A phenylalanine, set in a helix beside a second phenylalanine and flanked by arginines, marks the middle of this site on HmgX, a protein of the L-tyrosine degradation gene cluster in Eurotiales.

Target sequence: MASGTTIQPSRPSLTSNDSAVLQALFDAESSPSSAVAIDPSLSPFPEYLHISASDHESLKARELSIIRSLQSDDVSMDTITSAIRDLDALITEHPTYPSAYVNRAQALRLHIEKTAEASTDPEEAIFTPGNTESASRLFSDLGQAISLCTPRSPADPVSTVQARILADSHTHRGYLLLKAARLKKNANGNEMVGGPDKLRDMGPDQLEEMASRDFFFGGRYGNKVAQQLAVQTNPYAKMCGAIVKEALRKEVEGVI

Starting minibinder, 63 residues: LSSRRNREFLEEARAIFRRLKRKGSSIKDIEYAVSMMKIALKREGVSKADRIKILEEGAKERE

The binder lays its second helix across that residue, target Phe216, while its first helix meets target Met239 and its third meets target Phe26. All structures and binding effects here are computed, with nothing measured.

Once Ala40Met is introduced into the starting design, the predicted interaction weakens. Binder Ala40, on the second helix, just brushes target Asn234, Tyr236, Ala237 and Cys240. With methionine the binder cannot be placed reliably, which suggests too little room for a long side chain.

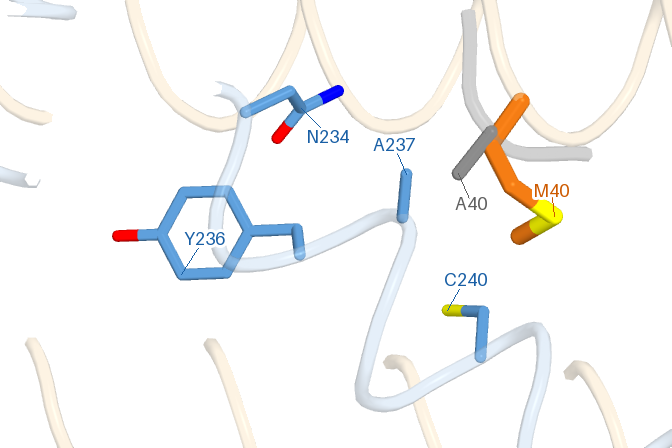
Ala40Met beside target Asn234, Tyr236, Ala237 and Cys240, with the old side chain gray, the new one orange and target residues blue. Dashes in these pictures mark polar contacts in a single prediction; the description keeps to bonds found in a majority of the models.

The computed verdict on Gly24Met + Tyr32Val is much worse binding. Binder Gly24, in a loop, only grazes target Pro12, whereas binder Tyr32 hydrogen-bonds to target Ser212 and lies against Arg213, Phe216 and Phe217. The variant finds no convincing placement. Losing the ring is the likelier cause, though the two swaps are not separated.

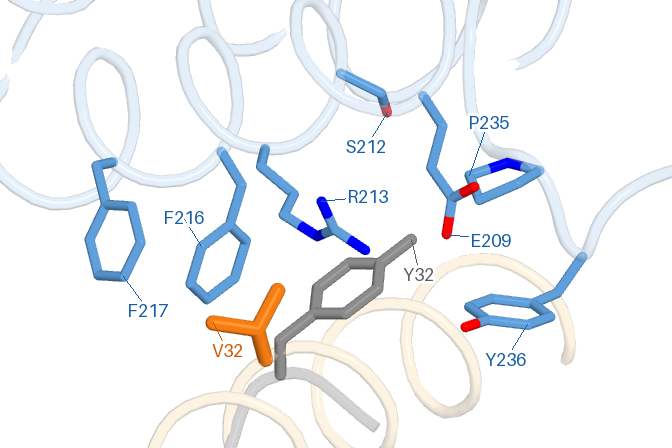
Tyr32Val with target Ser212, Arg213, Phe216 and Phe217.

For this binder, Glu56Arg is predicted to be about neutral. On the third helix, either side chain rests on target Phe26, and arginine adds a salt bridge to target Asp27 as the binder shifts. The new charge pair may barely repay the cost of shedding water, and the swap is not kept.

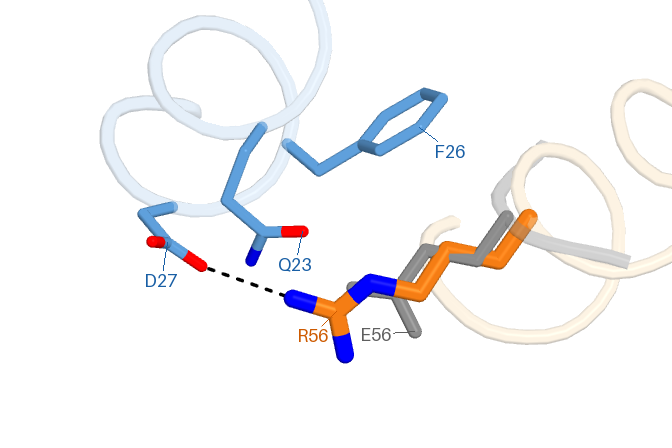
Glu56Arg with target Gln23, Phe26 and Asp27.

With Met36Leu in place, the modelled interaction weakens. Binder Met36, midway along the second helix, touches target Phe216, Asn234 and Tyr236. Leucine keeps the latter two and the backbone hydrogen bond to Asn234, but loses Phe216. Its shorter, branched chain probably lacks the reach, and a new contact between binder Tyr32 and target Pro235 does not compensate.

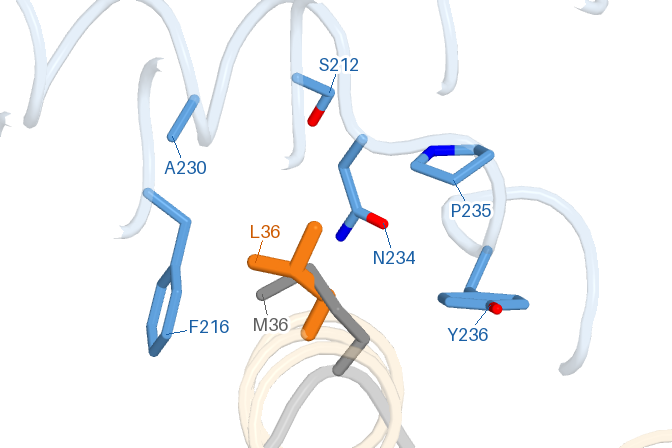
Met36Leu among target Phe216, Asn234 and Tyr236.

The verdict on Glu31Val is improved predicted binding, and this variant becomes the running best. Binder Glu31, on the second helix, leans on target Leu25 and forms a salt bridge with target Arg220. Valine gives up the bridge, keeps Leu25 and adds target Pro154, while binder Met36 picks up target Ala230. A compact nonpolar group plausibly suits the space between leucine and proline better than a carboxylate does.

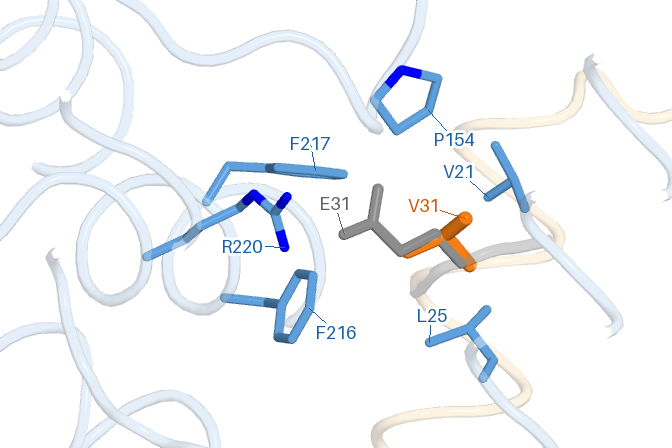
Glu31Val with target Leu25, Pro154, Phe216 and Arg220.

On this Val31 background, Ser35Ala + Leu41Lys is predicted to hinder binding severely. Both sit on the second helix, Ser35 against target Phe216 and Leu41 now just skimming target Cys240. No dependable complex emerges, so the lost hydroxyl, the added charge or both could be responsible.

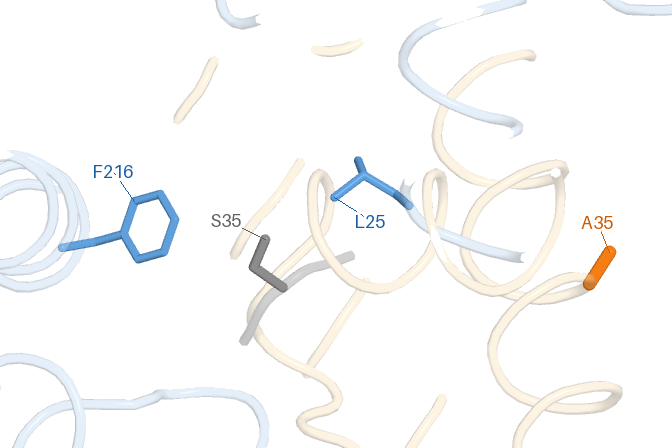
Ser35Ala, with the variant laid onto the earlier design's pose, near target Leu25 and Phe216.

After Glu63Gln, the computed interaction persists much as before. Neither side chain at the binder's tail holds a lasting contact with the target. The pose shifts, trading some contacts elsewhere for others, and the running best stands.

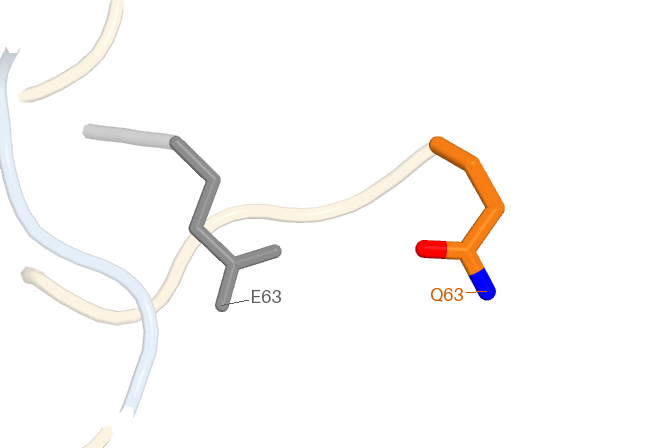
Glu63Gln, with the old binder laid onto the new pose and no target residue close enough to draw.

For Met36Tyr, the modelled verdict is far worse binding. Methionine threads among target Phe216, Ala230, Asn234 and Tyr236, and tyrosine leaves the binder without a trustworthy pose. Taken with the leucine variant, this suggests a slot that needs a long, slim, flexible side chain.

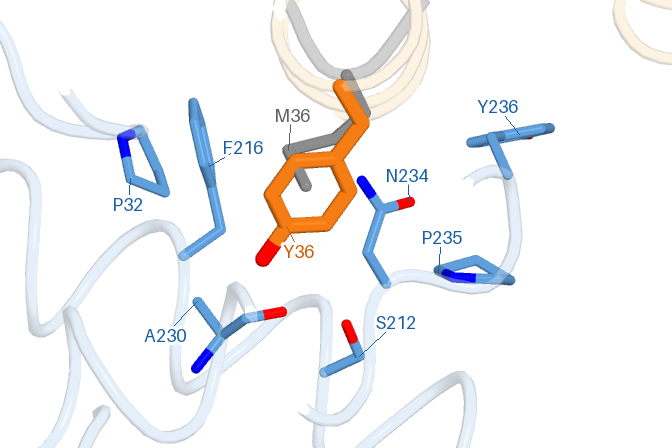
Met36Tyr among target Phe216, Ala230, Asn234 and Tyr236.

In this binder, Leu41Ser is expected to hinder binding. Serine loses leucine's glancing contact with target Cys240, and the binder moves. Despite new contacts elsewhere, binder Phe9 comes off target Cys240 and Ile243, and binder Glu12 also leaves Ile243. Leucine may therefore matter mostly for holding the first helix in position.

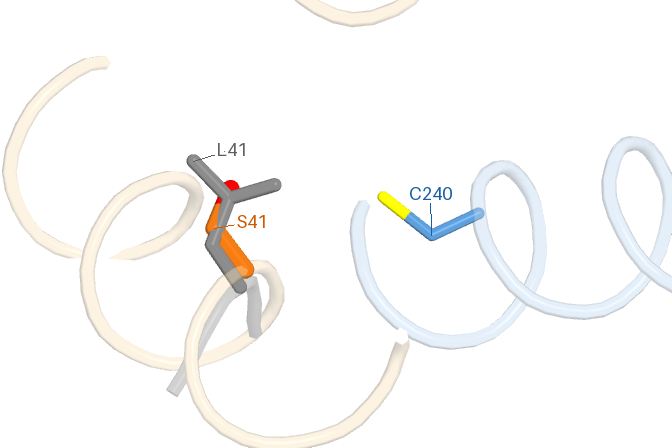
Leu41Ser near target Cys240.

Once Phe9Val + Tyr32Asp is introduced, the predicted interaction weakens sharply. Binder Phe9, on the first helix, covers target Cys240 and Ile243, and binder Tyr32 covers target Phe216 and Phe217. With both rings gone the binder's placement is uncertain, and this variant alone cannot divide the blame.

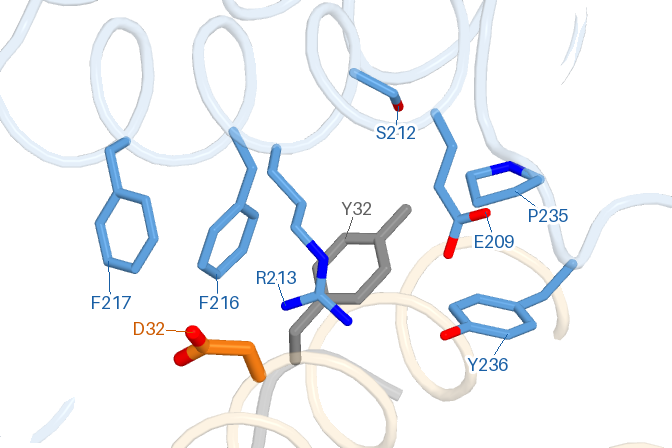
Tyr32Asp with target Ser212, Arg213, Phe216 and Phe217.

The computed verdict on Lys28Tyr is greatly improved binding, and the swap joins Val31 in the running best. Binder Lys28, early in the second helix, touches target Thr150 and Phe217 but holds its positive charge near target Arg213. Tyrosine keeps both contacts, spreads over Pro151, Ser153 and Pro154 in the target's loop, and hydrogen-bonds to the backbone of Pro151 and Ser153. The gain probably combines relief of repulsion, broader packing and a well-placed hydroxyl.

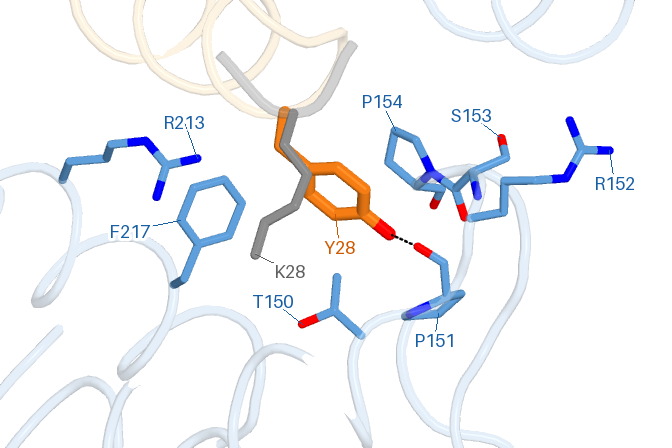
Lys28Tyr with target Thr150, Pro151, Ser153, Pro154, Arg213 and Phe217.

For the binder now carrying Tyr28, Tyr32Asp alone greatly hinders predicted binding. Aspartate still touches target Arg213, Phe216 and Phe217, but loses both packing and hydrogen bonding with Ser212. Binder Ala40 also slips off target Ala237 and Cys240. A small charged group seems poor cover for these aromatic rings, even with an arginine nearby.

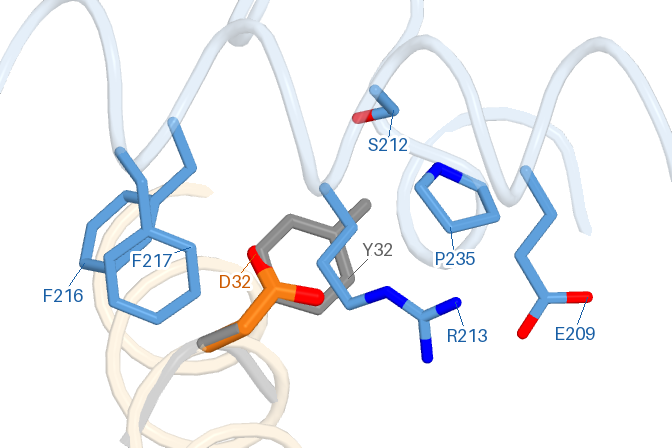
Tyr32Asp beside target Glu209, Ser212, Arg213, Phe216 and Phe217.

With Tyr32Phe, the modelled interaction is essentially unaltered. Phenylalanine cannot hydrogen-bond to target Ser212, but it preserves tyrosine's packing and adds target Pro235. The ring thus appears to matter more than the hydroxyl. Tyrosine stays in the running best.

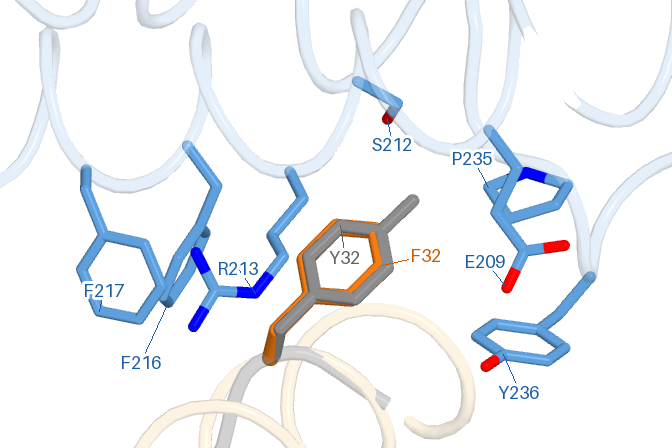
Tyr32Phe with target Ser212, Phe216, Phe217 and Pro235.

The verdict on Glu8Gln is steady predicted binding. Both side chains reach from the first helix to target Ile243, so the contact presumably depends on their similar shape rather than on charge. The swap is not carried forward.

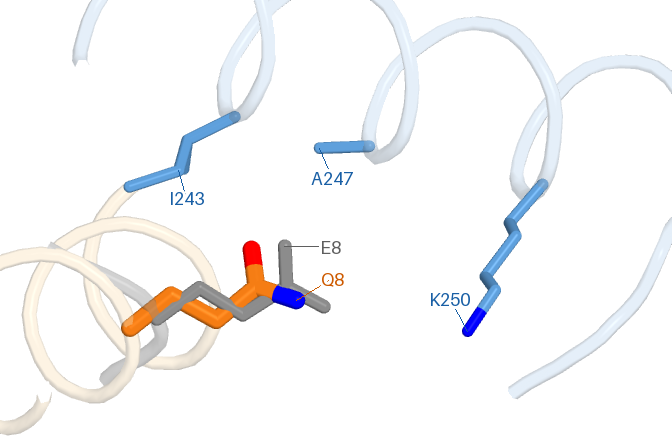
Glu8Gln near target Ile243, Ala247 and Lys250.

For this binder, Ala59Ser is computed to be about neutral. Alanine, on the third helix, has no persistent target partner, and serine only grazes target Phe26, apparently too lightly to count. Alanine is retained.

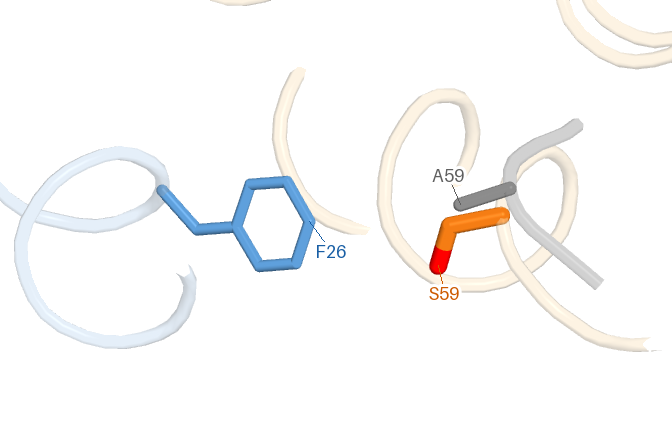
Ala59Ser near target Phe26.

Once Glu12Leu + Arg62Leu is introduced, the predicted interaction strengthens, and both swaps enter the running best. On the first helix, Leu12 meets target Met239 and Ile243 just as glutamate does, but matches their nonpolar character. On the third, Arg62 has no stable partner, while Leu62 brushes target Leu14 and Leu22. A salt bridge also appears between binder Arg19 and target Glu209. Better hydrophobic matching is a reasonable explanation, but neither swap can be credited alone.

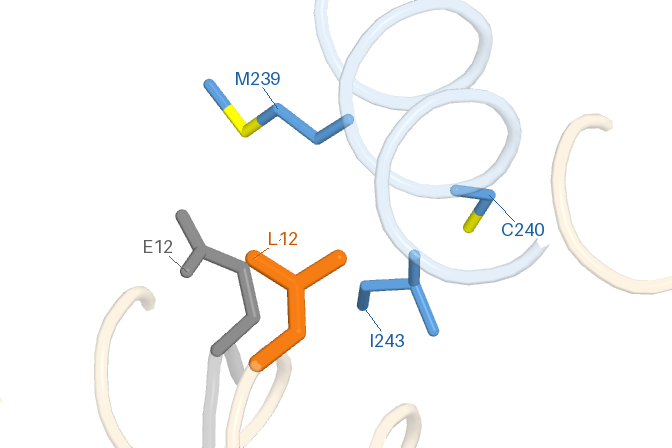
Glu12Leu with target Met239, Cys240 and Ile243.

Against that running best, the modelled verdict on Tyr32Glu is worsened binding. Like aspartate, glutamate stays in touch with target Arg213, Phe216 and Phe217 and lets go of Ser212. Binder Val31 also loses target Phe216, and binder Ile39 loses target Val231. Even a longer acid seems unable to stand in for the ring.

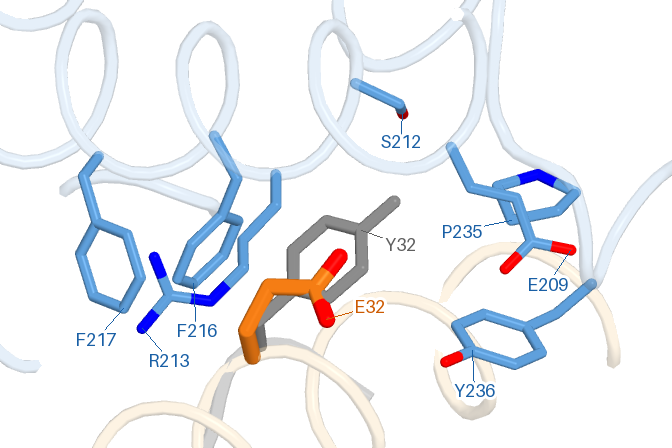
Tyr32Glu with target Ser212, Arg213, Phe216 and Phe217.

In this binder, Asp29Asn makes little difference to predicted binding. Binder Asp29, on the second helix, forms a salt bridge with target Arg213, and asparagine instead hydrogen-bonds to that arginine and rests against it. A neutral polar partner apparently serves about as well, and aspartate stays.

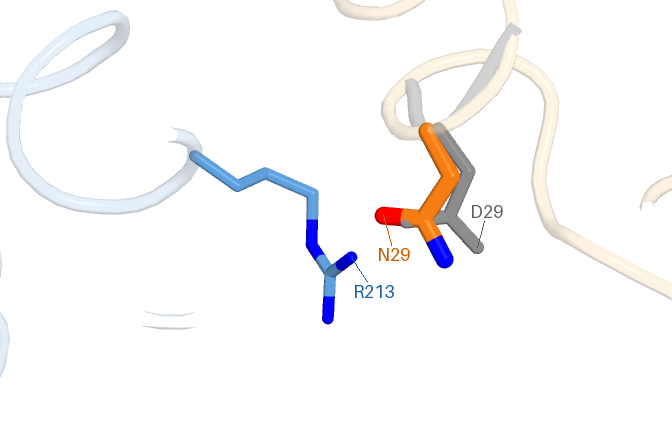
Asp29Asn beside target Arg213.

The best design overall carries Glu12Leu + Lys28Tyr + Glu31Val + Arg62Leu. It has a confidently modelled interface and is predicted to bind far better than the start.

Final sequence: LSSRRNREFLELARAIFRRLKRKGSSIYDIVYAVSMMKIALKREGVSKADRIKILEEGAKELE

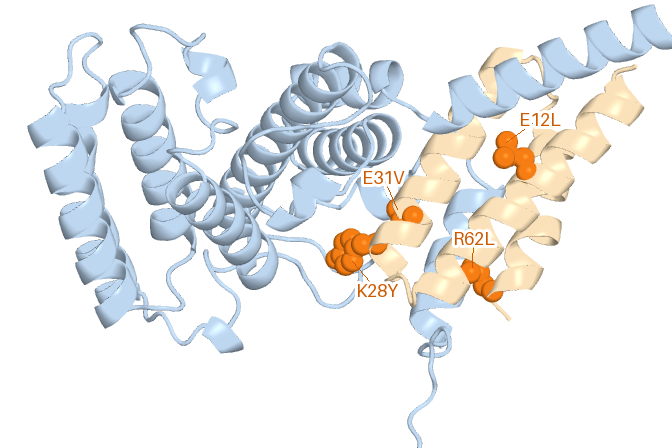
The whole final complex, with the target pale blue, the binder pale orange and the side chains that differ from the start as orange spheres.

The predictions favor a binder whose second helix carries the interface. They prefer tyrosine at binder position 28, reaching the backbone of the target's Pro151 loop, and a compact nonpolar residue at 31, between target Leu25 and Pro154. Binder position 32 needs an aromatic ring, tyrosine or phenylalanine, over target Phe216 and Phe217. Methionine is favored at binder position 36, a small residue at 40 and leucine at 41, while 29 accepts aspartate or asparagine opposite target Arg213. On the flanking helices, leucines at 12 and 62 are favored as a pair, and the swaps tried at binder positions 8, 56, 59 and 63 matter little. What the predictions disfavor in the binder is an acid at 32, lysine at 28, a branched or aromatic replacement at 36, a long side chain at 40 and serine at 41.